Side-chain swaps in a nanobody against a DUF86 protein

The target is a DUF86 domain-containing protein from Chloroflexota: MTRGQQIYCRDILDRIRRIESYTSGGREAFIASELSQDGVIRSLEVIGEVVKRMDLSLLAQHPDIAWSDFAGFRDVLIHQYNNVRIDLVWRFAQEDLPALKQAVTALLRHLEDAADSSGALSDG

The starting nanobody, numbered sequentially along its chain, is: AVQLQASGGGFVQPGGSLRLSCAASGFTIDGSQMGWFRQAPGKEREFVSAISWNGGSTYYADSVKGRFTISRDNSKNTVYLQMNSLRAEDTATYYCARGEPFAFKIRTRPEDYEVWGQGTQVTVSS

Predicted complex (target, then binder):
Amino acid sequence: MTRGQQIYCRDILDRIRRIESYTSGGREAFIASELSQDGVIRSLEVIGEVVKRMDLSLLAQHPDIAWSDFAGFRDVLIHQYNNVRIDLVWRFAQEDLPALKQAVTALLRHLEDAADSSGALSDG
Amino acid sequence: AVQLQASGGGFVQPGGSLRLSCAASGFTIDGSQMGWFRQAPGKEREFVSAISWNGGSTYYADSVKGRFTISRDNSKNTVYLQMNSLRAEDTATYYCARGEPFAFKIRTRPEDYEVWGQGTQVTVSS
């Protein structure tokens, strides 16, 4: 049953959309907003926890994403000076988030297609 | 000054092995995606391998998969490329490069990398 994995993909996509929202006002607005900064960091934490629970075979469909590194990123962030942490999360949102969104969207579509095909192939 | 120094190249017979090293000075490789590229005469620089910033993910060009292994030792500020089962077509100048800190997408294009080392020559000939 792929239902739980679909839920995980949707949870990641929800957090990606939140990060997009928190960063939509540009870099200077992001630097000035502790609320936006905290929102991005929390969303990254959730993404890292969800990725740990996803099937490795699914993640392997997108080997150009360093999935295993998400678990360590929270620990990196909490050990940084504030300005370095802000820069890291900003760059993630600008430079890595689109690829992550694309990969998770494709995984979700794959899971939805597999569920439809399994239902269609089920003899009941 | 920020420098990457690639070394370990040389002459080797087909089927042989070499281990390349890329030592960084002026910055830490901890937190950076690192990559190896190569360029044969008359060809464009091509991707060989990359390793994620914490070493948990590795990626290889199809032409070297199964024969080459990238690794990193952050305590020595060094990246390695173990090259086994070498072939004549592996002959090239090999370059190491540093990407942006904490990138999660594996980068395979030369323009995605910020700092480049001097190359080391690998020649595979019988």
């Amino acid at each position: 049953m792929t239902r739980g994995q679909q839920i995980y993909c949707r949870d990641i996509l929800d957090r990606i959309r939140r990060i997009e929202s928190y960063t939509s006002g540009g870099r200077e607005a992001f630097i000035a907003s502790e609320l936006s900064q905290d929102g991005v960091i929390r969303s990254l934490e959730v993404i890292g926890e969800v990725v740990k629970r996803m099937d490795l075979s699914l993640l392997a469909q997108h080997p150009d994403i360093a999935w295993s590194d998400f678990a360590g990123f929270r620990d990196v962030l909490i050990h940084q000076y504030n300005n370095v942490r802000i820069d890291l999360v900003w760059r993630f949102a600008q430079e890595d988030l689109p690829a992550l969104k694309q990969a998770v969207t494709a995984l979700l579509r794959h899971l939805e297609d597999a569920a439809d095909s399994s239902g269609a192939l089920s003899d009941g | 000054a920020v420098q990457l120094q690639a070394s370990g190249g040389g002459f080797v017979q087909p089927g042989g092995s070499l281990r390349l090293s890329c030592a960084a000075s002026g910055f830490t490789i901890d937190g950076s995606q690192m990559g190896w590229f190569r360029q044969a005469p008359g060809k464009e620089r091509e991707f060989v391998s990359a390793i994620s910033w914490n070493g948990g993910s590795t990626y290889y060009a199809d032409s070297v998969k199964g024969r080459f292994t990238i690794s990193r030792d952050n305590s020595k500020n060094t990246v390695y490329l173990q090259m086994n089962s070498l072939r004549a077509e592996d002959t090239a100048t090999y370059y190491c490069a540093r990407g942006e800190p904490f990138a999660f997408k594996i980068r395979t294009r030369p323009e995605d990398y910020e700092v480049w080392g001097q190359g080391t020559q690998v020649t595979v000939s019988s």

All structures and outcomes here come from computer predictions of the interface, with nothing measured in a lab.

1. F102I changes a phenylalanine in the nanobody's CDR3 loop that rests against target V76 and L88. The swap is predicted to be damaging, so the starting sequence remains the working design. The mutant cannot be placed reliably on the target, perhaps because a shorter, branched side chain covers this hydrophobic patch less well than a ring.

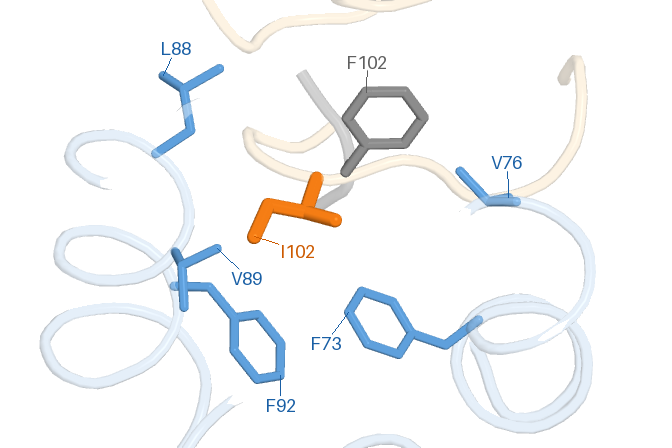
F102I, with the old side chain gray, the new one orange, and target F73, V76, L88, V89 and F92 blue. Throughout, dashed lines are the polar contacts of just the one model drawn; the text counts only contacts that most of the models share.

2. W53R replaces a CDR2 tryptophan that hydrogen-bonds to target D69 and lies against D69, G72, F73 and V76. This is predicted to be advantageous, and the mutant becomes the working design. Arginine still touches target D69 and V76 and hydrogen-bonds to the backbone of D69 and A71. Its positive charge probably suits the acidic D69.

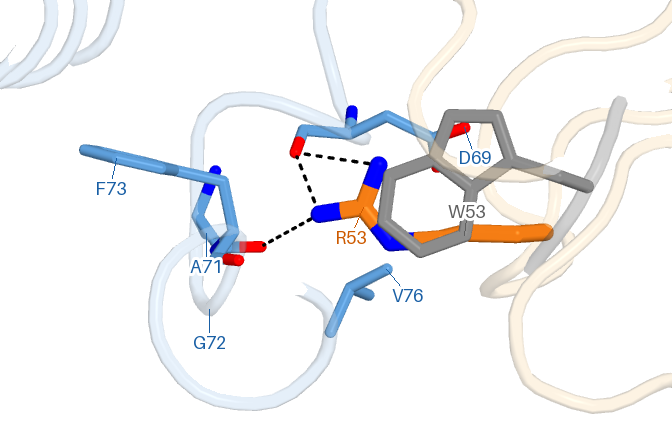
W53R beside target D69, A71, G72, F73 and V76.

3. F102Y adds a hydroxyl to a ring that now sits among target L44, F73, L77, L88, V89 and F92. The predicted effect is neutral, and F102 stays. Tyrosine touches target F73, V76 and L88, while nanobody P101 gains a backbone hydrogen bond to target R91. Keeping the ring may explain why it fares better than isoleucine.

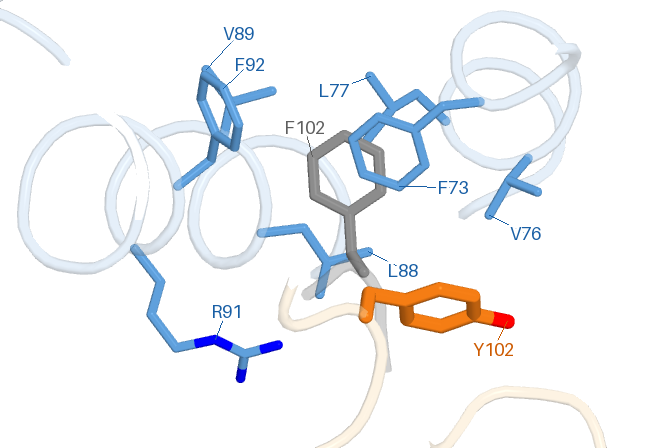
F102Y among target F73, V76, L77, L88, V89 and F92.

4. F104L+K105I alters two CDR3 neighbours. F104 contacts target L44, D69, F70, F73 and F92, with backbone hydrogen bonds to A66 and D96, while K105 lies along target D96 and A99. The pair is predicted to be severely damaging and is dropped. Leucine keeps those contacts except L44, isoleucine adds target I65, and nanobody R53 loses target A71 and V76. Losing the ring or the charge could be responsible, though the contacts hardly explain so large an effect.

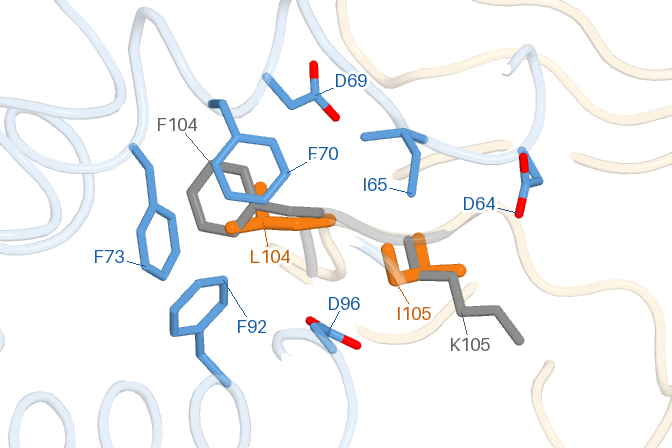
F104L+K105I near target I65, D69, F70, F73, F92 and D96.

5. S52I+N54L makes two polar CDR2 residues hydrophobic. Both hydrogen-bond to target S68, and the N54 backbone also bonds to target D69. Heavy damage is predicted, leaving the working design unchanged. No dependable complex emerges, possibly because the new side chains bring nonpolar bulk to a polar spot.

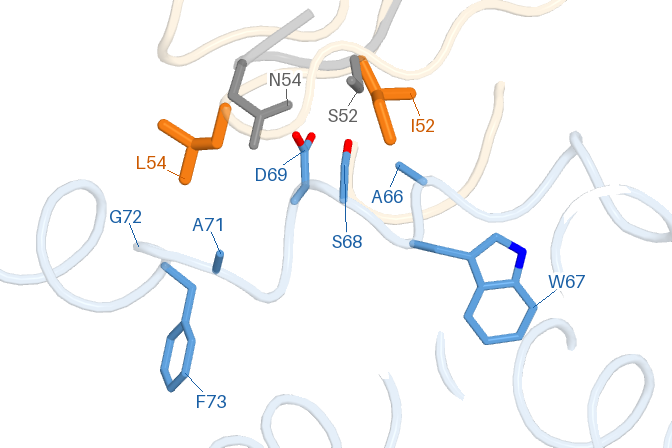
S52I+N54L laid onto the earlier design's pose, near target A66, W67, S68 and D69.

6. R107Y replaces a CDR3 arginine that forms salt bridges with target E95 and D96. Predicted to be very damaging, the swap is set aside. The mutant's position on the target is uncertain, but the likely cost is that neutral tyrosine cannot balance these acidic residues.

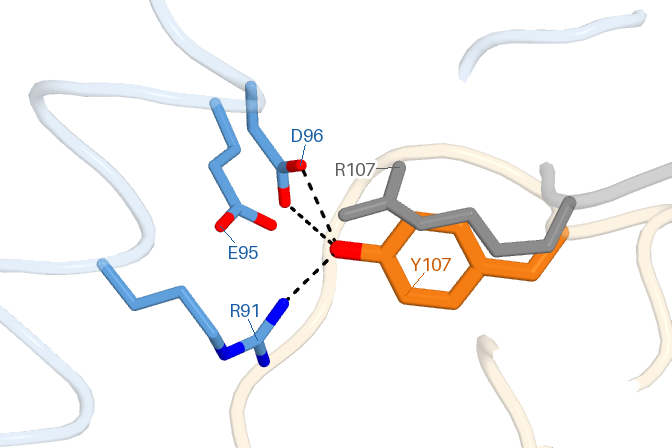
R107Y beside target R91, E95 and D96.

7. G31Y+N54H changes a CDR1 glycine that grazes target V76, along with the asparagine bonded to target S68 and D69. The mutant is predicted to be tolerated, without gain, and is not carried forward. Tyrosine meets target V76 and hydrogen-bonds to H79, whereas histidine keeps only the backbone bond to D69. A gain at one site may offset a loss at the other.

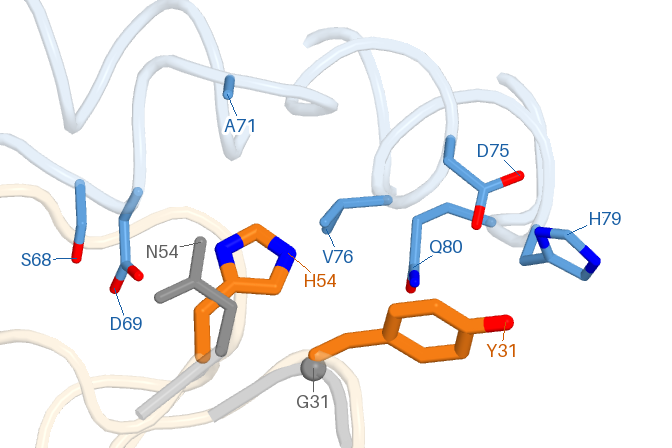
G31Y+N54H with target S68, D69, V76 and H79.

8. N54S shortens that same asparagine, which leans on target S68 and hydrogen-bonds to S68 and D69. The prediction is advantageous, and S54 joins the working design. Serine keeps the backbone bond to target D69, and its hydroxyl bonds to both S68 and D69. A compact polar group seems to fit well between them.

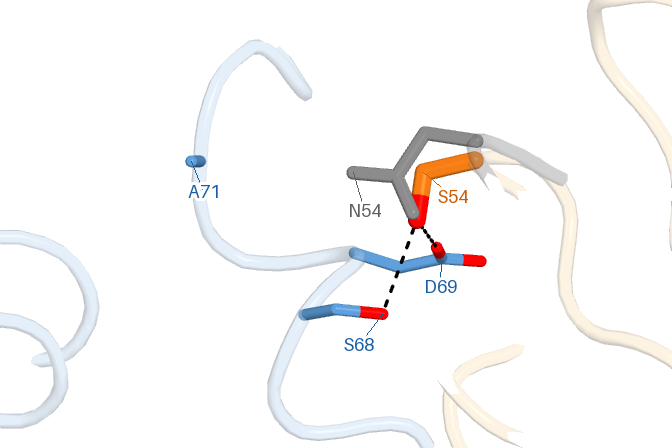
N54S beside target S68, D69 and A71.

9. F104W+K105R enlarges both the ring lying against target D69, F70, F73 and F92 and the basic side chain along target D96 and A99. Together the swaps are predicted to be highly damaging, and neither is kept. No trustworthy placement is found. Since arginine preserves the charge, crowding by tryptophan is plausible, but the effects cannot be separated.

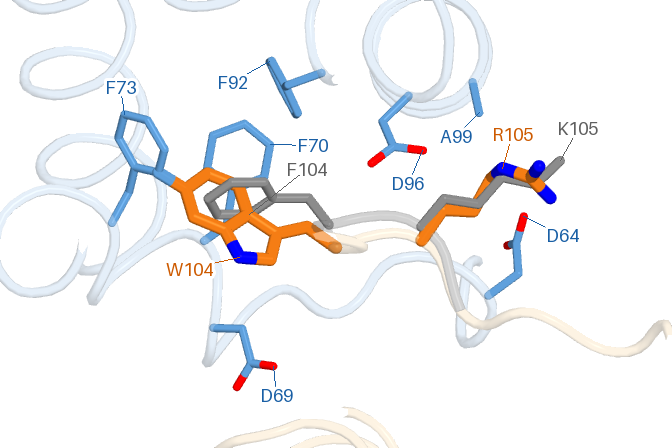
F104W+K105R near target F70, F73, F92, D96 and A99.

10. S52G+A103T removes a serine side chain that hydrogen-bonds to target D69 and enlarges a CDR3 alanine that skims target D69 and D96. This combination is predicted to be advantageous and becomes the working design. Both new residues touch the target only lightly, but nanobody P101 and K105 gain backbone hydrogen bonds to target R91 and D96, respectively. Either swap may help indirectly, by letting the loops settle differently.

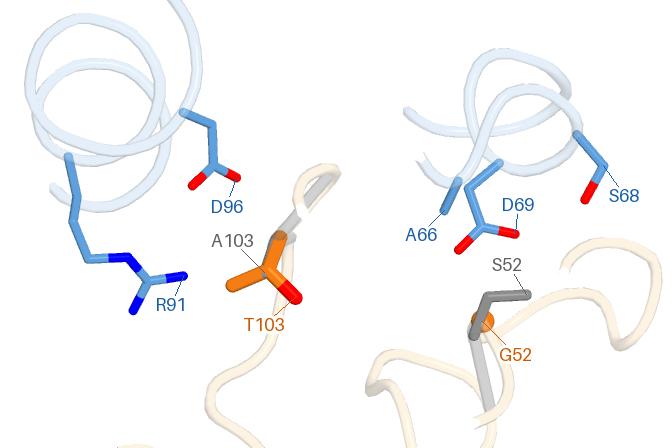
S52G+A103T with target A66, S68, D69, R91 and D96.

11. F104Y puts a hydroxyl on the ring that contacts target D69, F70 and F92. It is predicted to be strongly damaging, so F104 stays. Tyrosine makes the same contacts, while nanobody P101 loses target L88, K105 loses its backbone bond to target D96, and I106 gains target A66. These modest shifts explain little, although burying an unpaired hydroxyl could be costly.

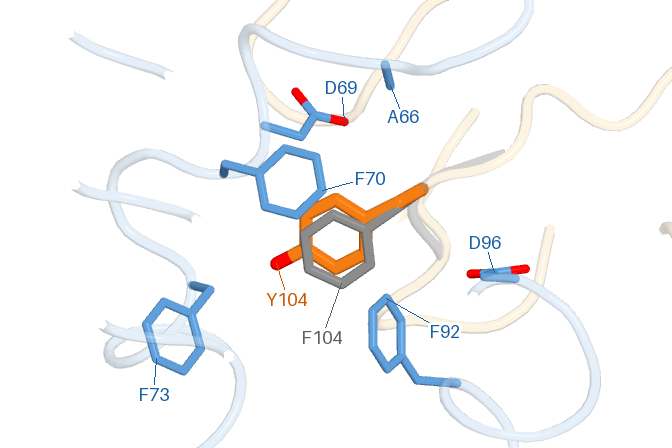
F104Y among target A66, D69, F70, F73, F92 and D96.

12. G52R+S57Y brings large side chains into CDR2. G52 just brushes target D69, while S57 touches target A66 and hydrogen-bonds to S68 and the W67 backbone. The mutant is predicted to be very damaging and is discarded. It has no convincing bound arrangement, which suggests too little room where this loop meets the target.

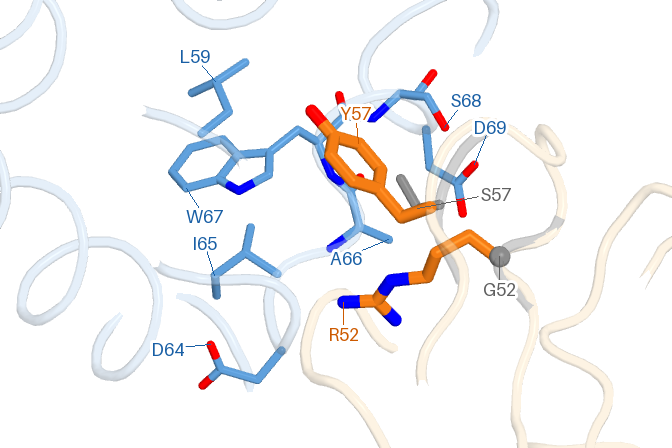
G52R+S57Y laid onto the earlier design's pose, near target A66, W67, S68 and D69.

13. S54G+T103L removes the hydroxyl bonded to target S68 and D69 and replaces a threonine in light contact with target D69, R91 and D96. Severe damage is predicted, and the working design stands. The modelled complex is too uncertain to read. Lost hydrogen bonds, a looser CDR2 or leucine's bulk could each contribute.

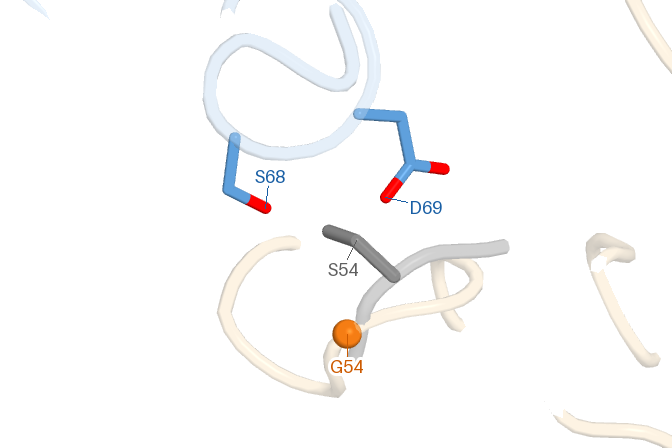
S54G beside target S68 and D69.

14. I106V trims one carbon from a CDR3 residue that rests on target D64 and pairs with it backbone to backbone. The swap is predicted to be highly damaging, so I106 is retained. The mutant has no reliable placement, and the contacts do not explain why so small a change costs so much.

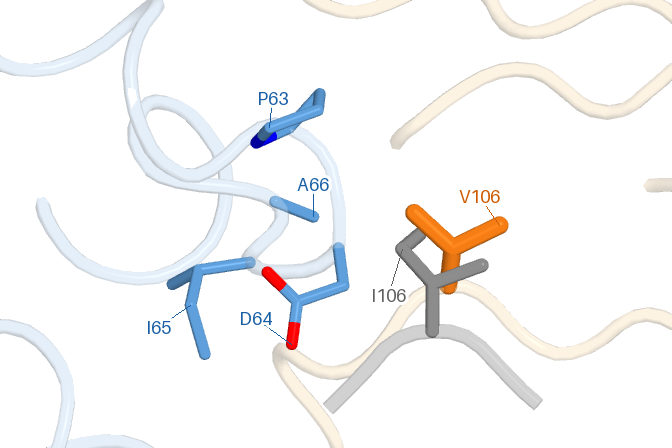
I106V beside target P63, D64, I65 and A66.

15. S54N restores asparagine in place of the serine bonded to target S68 and D69. This is predicted to be tolerated, with no clear change, and S54 stays. Asparagine touches target S68 and bonds to its backbone, while nanobody R53 gains a bond to the backbone of target G72. Serine's earlier advantage may therefore depend on the surrounding sequence, which now includes G52 and T103.

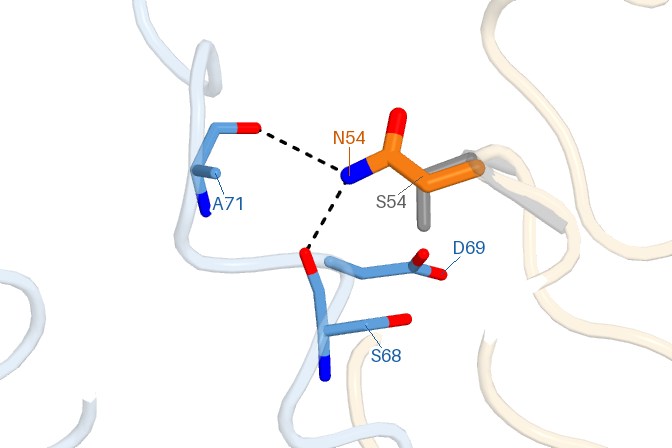
S54N beside target S68, D69 and A71.

16. F104R substitutes a charged side chain for the ring against target D69, F70 and F92. The prediction is strongly damaging, and the swap is left out. No credible complex is obtained, probably because arginine would have to bury its charge among aromatic residues.

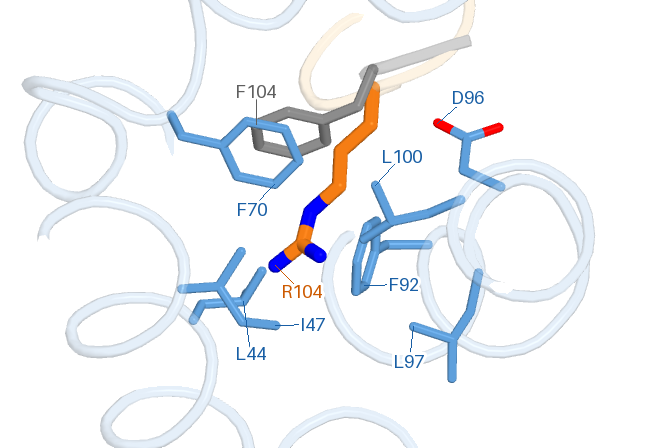
F104R laid onto the earlier design's pose, near target L44, I47, F70, F92 and D96.

The best design carries S52G+W53R+N54S+A103T and has a confidently predicted interface that ranks far above the starting one: AVQLQASGGGFVQPGGSLRLSCAASGFTIDGSQMGWFRQAPGKEREFVSAIGRSGGSTYYADSVKGRFTISRDNSKNTVYLQMNSLRAEDTATYYCARGEPFTFKIRTRPEDYEVWGQGTQVTVSS

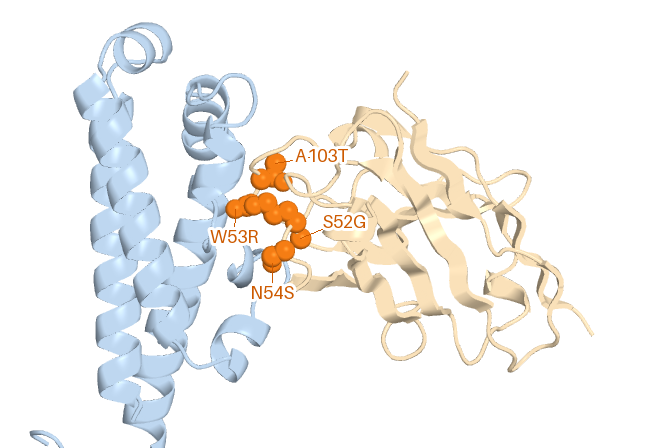
The final complex, with the target pale blue, the nanobody pale orange and side chains that differ from the start as orange spheres.

Against this target, the predictions favor a CDR3 with an aromatic core and a positive edge. Nanobody F102 covers the hydrophobic patch around target F73, L88 and F92, where tyrosine is tolerated and isoleucine is not. Nanobody position 104, against target F70 and F92, appears stricter, with phenylalanine far ahead of tyrosine or arginine. Leucine and tryptophan also fare badly there, though only tested alongside K105 swaps. The predictions also favor keeping nanobody I106 against target D64 and R107 against target E95 and D96.

In CDR2, they favor arginine at 53 beside target D69, surrounded by small or polar residues: glycine at 52 (tested together with T103), serine or asparagine at 54, and serine at 57 to hydrogen-bond around target S68. They disfavor the paired swaps that put bulk at 52 or combine glycine at 54 with leucine at 103, as well as a polar group at 104 or a neutral tyrosine at 107.